The target is a BolA family transcriptional regulator from a Gammaproteobacteria bacterium.

Target sequence: MDNNQIQELIRSYLDDVSDLSISGQDCNFSIKIVSKDFINMSTIDRHKVIMKLFTDLLQSGELHAISLDLKAPSEV

Starting nanobody, numbered sequentially along the chain: QVQLQESGGGLVQAGGSLRLSCAASGRVSIISEMGWYRQAPGKERELVATIRVTGRTKYADSVRGRFTIARDNAKNTVYLQMNSLNPEDTAVYYCNAIEIDVLDLVTDDYWGQGTQVTVSS

Here is the predicted structure of the unmutated complex.
Amino acid sequence: MDNNQIQELIRSYLDDVSDLSISGQDCNFSIKIVSKDFINMSTIDRHKVIMKLFTDLLQSGELHAISLDLKAPSEV
Amino acid sequence: QVQLQESGGGLVQAGGSLRLSCAASGRVSIISEMGWYRQAPGKERELVATIRVTGRTKYADSVRGRFTIARDNAKNTVYLQMNSLNPEDTAVYYCNAIEIDVLDLVTDDYWGQGTQVTVSS
């Protein structure tokens, strides 16, 4: 699974993505997302919602590990 | 595959309220958006309200302030609270869900069979 596929998945999943940065290789990715969808959400709830997107991919081995940085636009 | 089960429609007098429910079954992993559409006789199907997995909502202008959409992500269930109903709200209401297949990067669109809402004057 590559950077472009992860980006398409995130943009399909979230309604408003103002910034999206993906780094890494070999199924190990660091992902930064800035989205209005995170407004009024706790950090824990943000991680839960985003991790649901990747749970099956981590279990199947399409992804090995991900690291998340999830911010509302006002938090940058 | 996803199957949508609607409930809560019926006959109500103007000014009244109804609550629609729609549960998704069939063991899907990712439903990114759920919503309600309606179709009145002689009209095209129109958006009523949507809610994303994040809780972000959209409403048709005609229902804003009167209808509230809510979602229980753990149950894959969407609700539509319809208040201050008027005869122009009479329609068949359809549940909709958008599933993301994360392995194929494909979105699939599912529809319920519809539930009749009739508002008498």

All structures and outcomes here come from computation, not from measurement.

With V102I, the binder is predicted to hold the target less firmly. In the starting design, which is the first reference, Val102 of CDR3 rests against target Leu9. Isoleucine adds only one carbon, yet the mutant cannot be placed reliably on the target, which suggests little room to spare at this position.

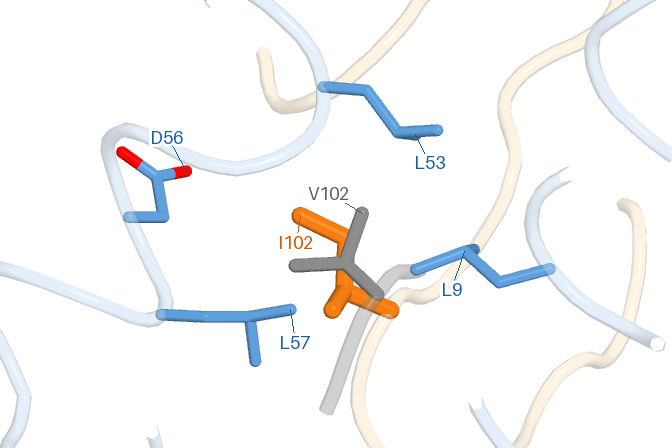
V102I, with the old side chain in gray, the new one in orange, and target Leu9, Leu53, Asp56 and Leu57 in blue. Each close-up shows one of several predicted models, with close polar atoms joined by dashes; some don't hold up in repeat predictions, and the text doesn't count them.

Predicted binding with R56K+V102L+L103I worsens. In the reference, Arg56 of CDR2 forms salt bridges with target Asp15 and Asp37, while Leu103 of CDR3 only grazes target Leu57 and Ser60. The mutant has no dependable binding geometry. Enlarging Val102 may again be costly, but its effect cannot be separated from the others.

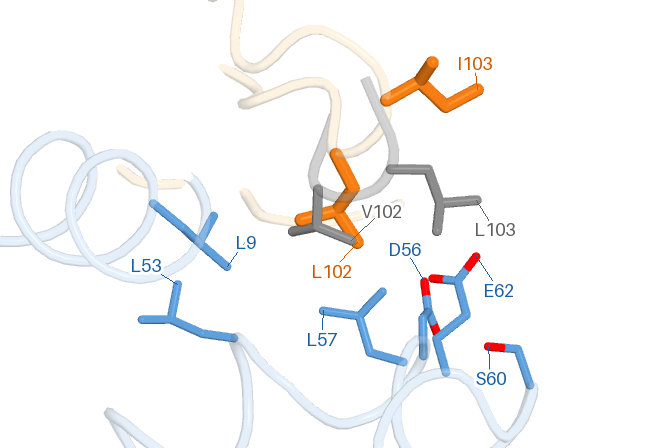
V102L and L103I beside target Leu9, Leu57 and Ser60.

In this binder, R52K+V53A+L105G leaves predicted binding about the same. In CDR2, Lys52 keeps arginine's contact with target Asp15 but loses its hydrogen bond to the backbone of target Tyr13, a residue that Ala53 still touches. In CDR3, Gly105 gives up leucine's contacts with target Gln5 and Leu9. The contacts do not explain why these losses cost so little. The reference is unchanged.

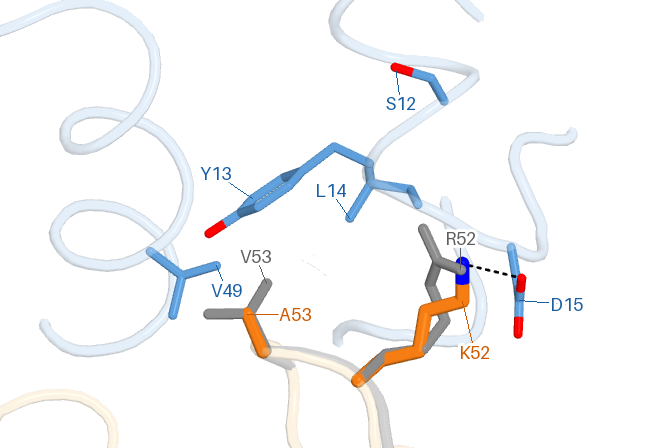
R52K and V53A near target Tyr13 and Asp15.

With S32T+I100S+L105Y, the binder is expected to hold the target far less firmly. The original residues line one target helix: Ser32 of CDR1 meets Tyr13, Ile100 of CDR3 meets Ser12 and Tyr13, and Leu105 meets Gln5 and Leu9. A small, polar serine at 100 plausibly removes hydrophobic cover from this helix, though the mutant's own contacts are uncertain.

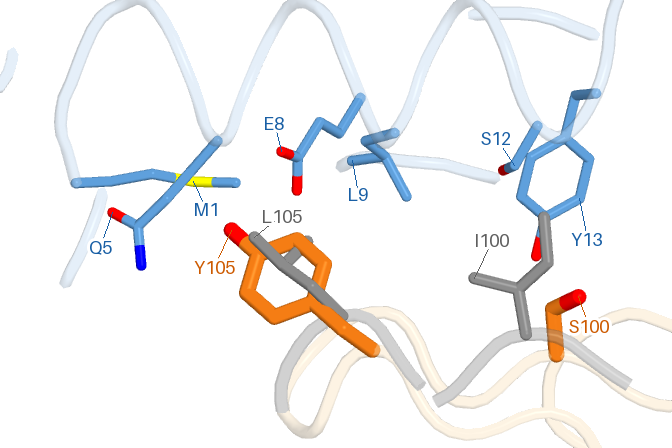
L105Y and I100S along target Gln5, Leu9, Ser12 and Tyr13.

Computed binding with S32T+R56M+L105Y worsens, and no clear docking emerges. Uncharged methionine cannot form Arg56's salt bridges to target Asp15 and Asp37. This mutant shares its other two replacements with the previous one yet falls less far, so in their company I100S appears more damaging than R56M.

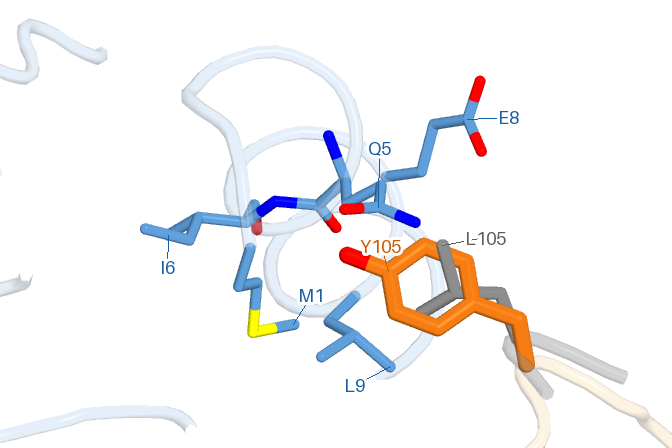
L105Y near target Gln5, Glu8 and Leu9.

In this binder, L103F greatly boosts predicted binding. Where leucine merely brushes target Leu57 and Ser60, phenylalanine lies against both and reaches Asp56 and Glu62. Binder Leu105 also gains contact with target Glu8. The broad, flat ring probably covers a surface at the end of the helix that leucine cannot span. This mutant becomes the reference.

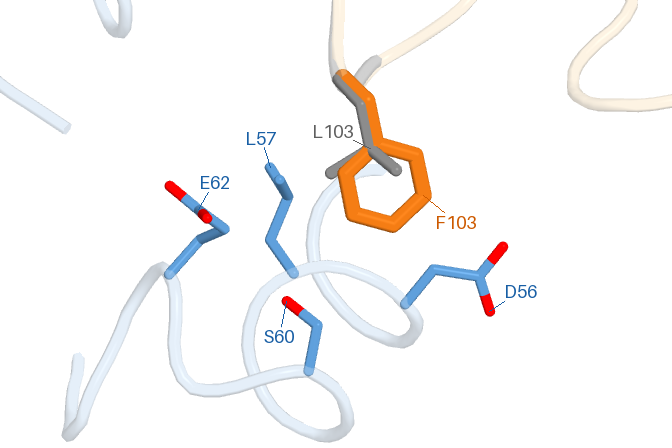
L103F with target Asp56, Leu57, Ser60 and Glu62.

With V53I, the modelled binder holds the target about as firmly as before. Isoleucine keeps valine's contact with target Tyr13 and extends to Val49 and Lys52. Next to it, binder Thr54 gains a hydrogen bond to target Asp37 and a contact with Val49. The wider footprint brings no evident advantage, and the reference keeps valine.

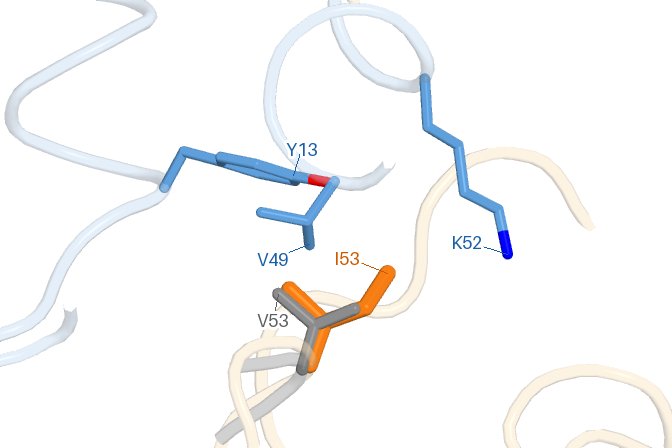
V53I among target Tyr13, Val49 and Lys52.

Predicted binding with F103N worsens sharply. The ring lying across target Asp56, Leu57, Ser60 and Glu62 gives way to a short amide, and the complex is no longer modelled with confidence. Although most of these target residues are polar, the patch seems to reward a broad nonpolar face against Leu57 and the carbon atoms of its neighbours.

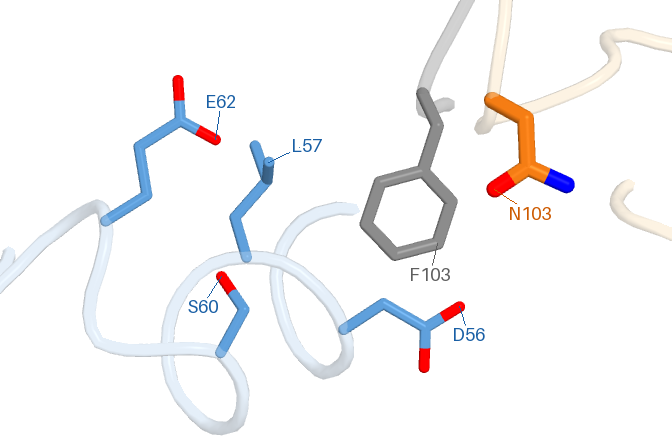
F103N with target Asp56, Leu57, Ser60 and Glu62.

In this binder, I30H+R52Y+F103I greatly reduces computed binding and leaves the docking unresolved. In the reference, Ile30 of CDR1 touches target Tyr13 and Lys52, while Arg52 hydrogen-bonds to the backbone of target Ser12 and Tyr13 and lies against Asp15. Losing the Phe103 ring is a likely cause, though a more polar residue at 30 and a rigid ring at 52 may contribute.

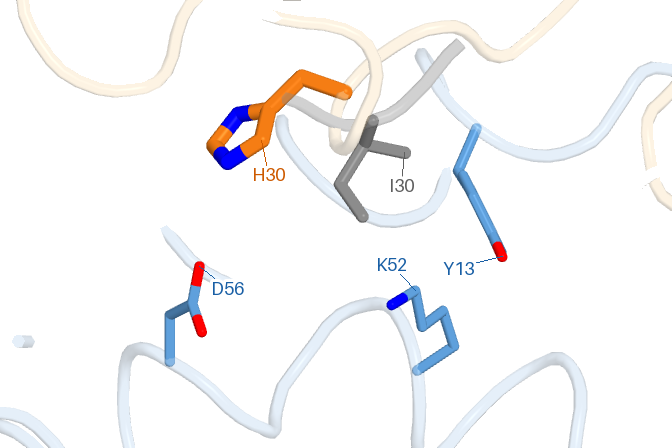
I30H, laid onto the reference pose, near target Tyr13, Lys52 and Asp56.

With I30K+R52T+T54L, the binder is predicted to hold the target far less firmly. Lysine at 30 would bring a positive charge near target Lys52. Threonine at 52 is probably too short for arginine's backbone hydrogen bonds, and leucine at 54 removes a hydroxyl beside target Asp37. Without a trustworthy structure for the mutant, all three remain possible causes.

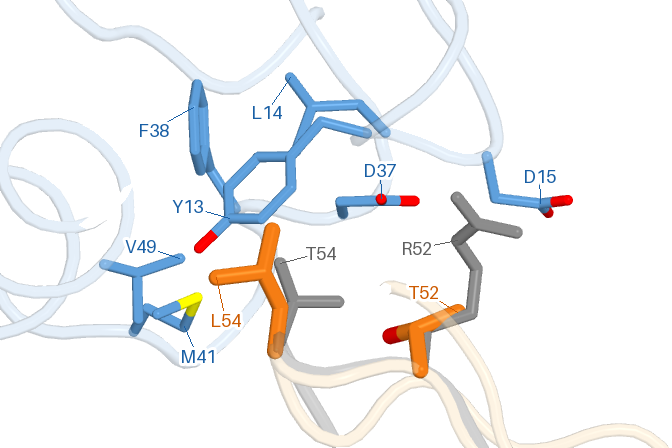
T54L and R52T, laid onto the reference pose, near target Tyr13, Asp15 and Asp37.

Modelled binding with L105P worsens. Leucine spans target Gln5, Glu8 and Leu9, whereas proline reaches only Leu9. Lost contact may not be the whole explanation, since glycine is tolerated here in an earlier triple mutant. Proline's constrained backbone may also distort CDR3.

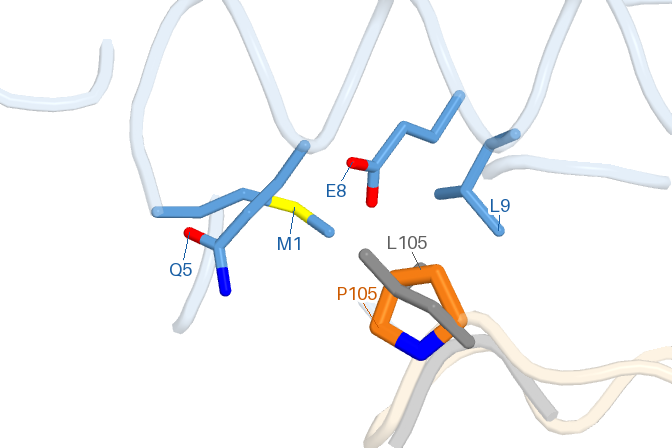
L105P beside target Gln5, Glu8 and Leu9.

In this binder, L105I boosts predicted binding. Isoleucine touches the same target residues as leucine, Gln5, Glu8 and Leu9, so the contacts alone do not account for the gain. Branching closer to the backbone may fit the helix surface better or steady the loop. Ile105 joins Phe103 in the reference.

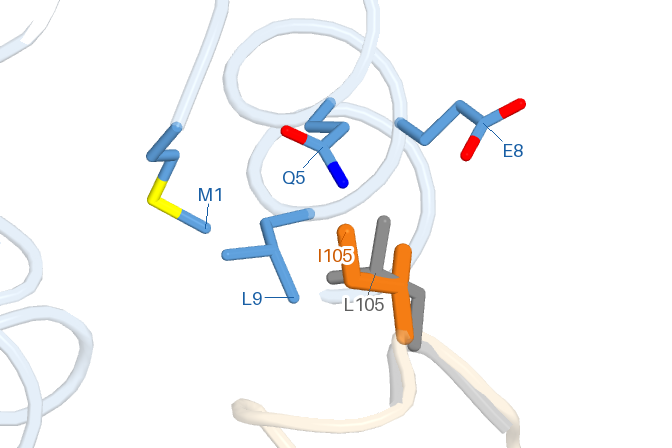
L105I beside target Gln5, Glu8 and Leu9.

With S32P+I100L+V106R, the binder is expected to hold the target more firmly. Leu100 keeps isoleucine's contacts with target Ser12 and Tyr13 and adds Leu9, extending the hydrophobic cover of that helix. Pro32 meets Tyr13 as serine does and may stiffen CDR1. Neither valine nor arginine at 106 engages the target consistently. No single replacement can be credited, and all three enter the reference.

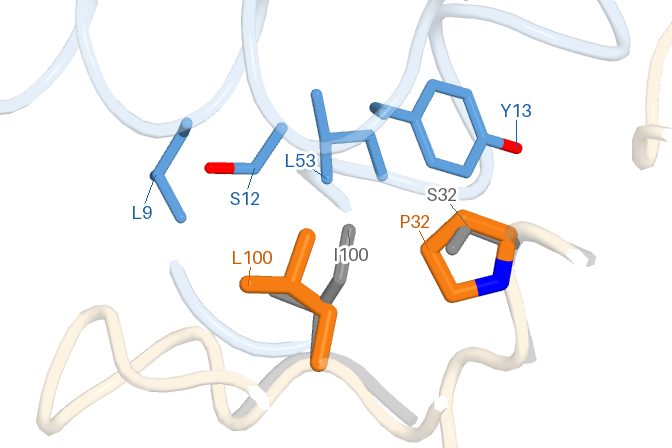
I100L and S32P around target Leu9, Ser12 and Tyr13.

Predicted binding with E33A+V53I+R56Y improves, and this mutant becomes the reference. Tyr56 gives up arginine's salt bridges but lies against target Asp15, Lys36 and Asp37, while binder Arg52 now pairs its charge with Asp15, perhaps compensating. Ile53 keeps target Tyr13, and both it and Thr54 gain target Val49. Position 33 has no lasting target contact before or after. Meanwhile, Ile30 loses target Lys52, and Arg52 loses a hydrogen bond to the backbone of target Leu14. Since V53I alone is neutral in an earlier reference, the gain probably involves the other replacements or their combination.

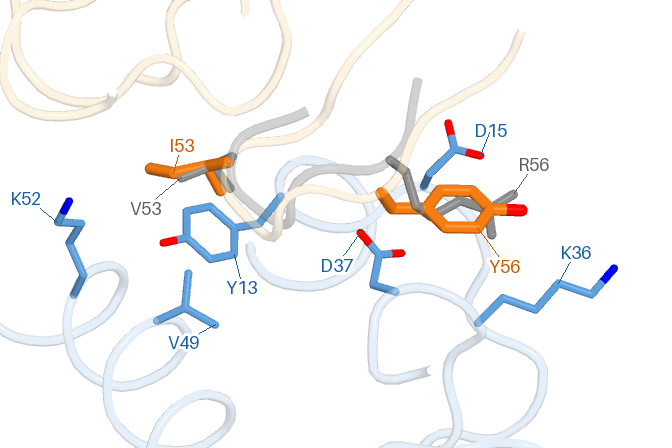
R56Y and V53I with target Tyr13, Asp15, Lys36, Asp37 and Val49.

In this binder, Y56G+L100F+F103N greatly reduces computed binding, with no reliable placement on the target. Glycine removes the side chain covering target Asp15, Lys36 and Asp37, and phenylalanine at 100 may crowd target Leu9, Ser12 and Tyr13. F103N, already very costly alone, could be enough to explain the result.

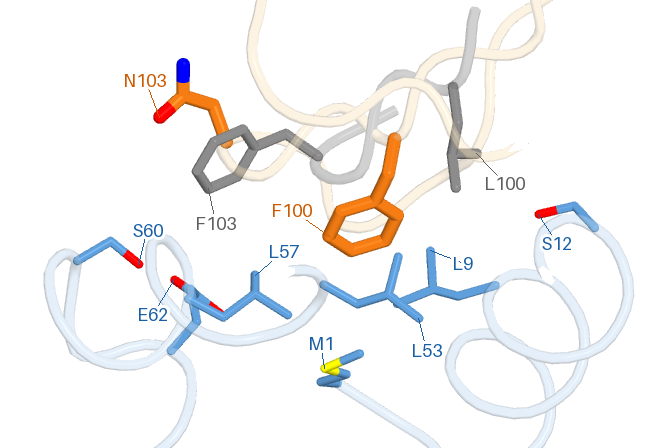
L100F and F103N near target Leu9, Ser12, Leu57 and Ser60.

With I30M+Y56P+I105T, the binder is predicted to hold the target far less firmly, and its new contacts cannot be assigned. Flexible methionine replaces Ile30 against target Tyr13 and Leu53, proline removes the aromatic ring beside target Asp15, Lys36 and Asp37, and threonine offers target Leu9 a smaller, more polar partner. Packing may suffer at any of these sites.

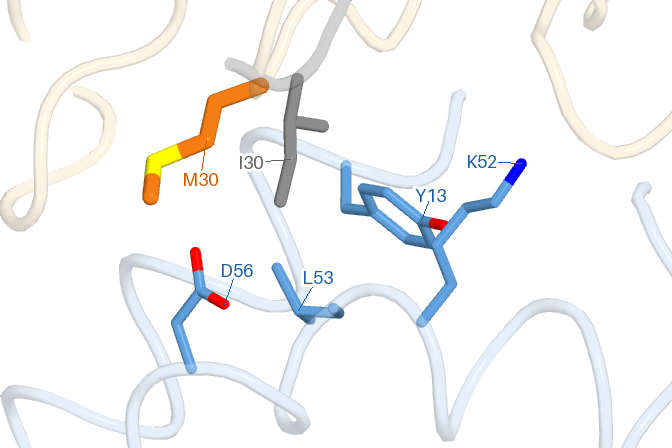
I30M, laid onto the reference pose, near target Tyr13, Lys52 and Leu53.

The best design overall carries S32P+E33A+V53I+R56Y+I100L+L103F+L105I+V106R. Its interface is modelled with confidence, and its predicted binding is far better than that of the starting design.

Final sequence: QVQLQESGGGLVQAGGSLRLSCAASGRVSIIPAMGWYRQAPGKERELVATIRITGYTKYADSVRGRFTIARDNAKNTVYLQMNSLNPEDTAVYYCNAIELDVFDIRTDDYWGQGTQVTVSS

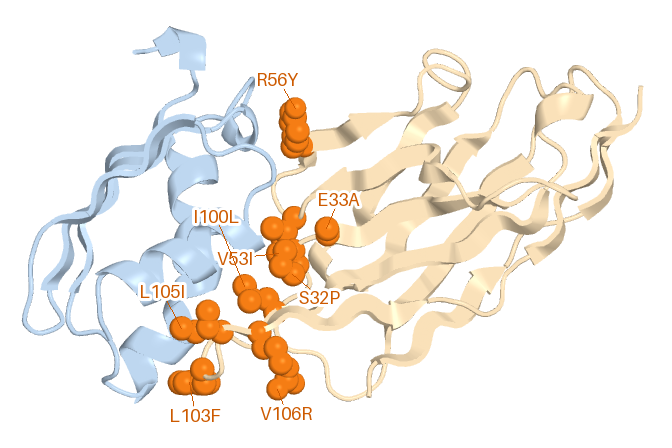
The whole final complex, with the target in pale blue, the binder in pale orange and the side chains that differ from the start as orange spheres.

The predictions favor a binder that lays well-fitted hydrophobic CDR3 side chains across the target's helices. The clearest preferences are phenylalanine at 103, against target Asp56, Leu57, Ser60 and Glu62, and isoleucine at 105, against Gln5, Glu8 and Leu9. A compact Val102 touches target Leu9 and Leu57, while binder Ile30, Pro32, Ile53 and Leu100 surround target Tyr13.

At the polar edge, the favored design uses Arg52 to hydrogen-bond to the backbone of target Ser12 and Tyr13, Arg52 and Lys58 to pair with target Asp15, and Thr54 to hydrogen-bond to target Asp37. Position 56 need not be charged, since tyrosine serves there. These choices rest on modelled contacts and combined replacements, so they are less certain.

The predictions argue against asparagine at 103, isoleucine at 102 and proline at 105. More tentatively, they disfavor polar side chains at 30 and 100, and glycine or proline at 56.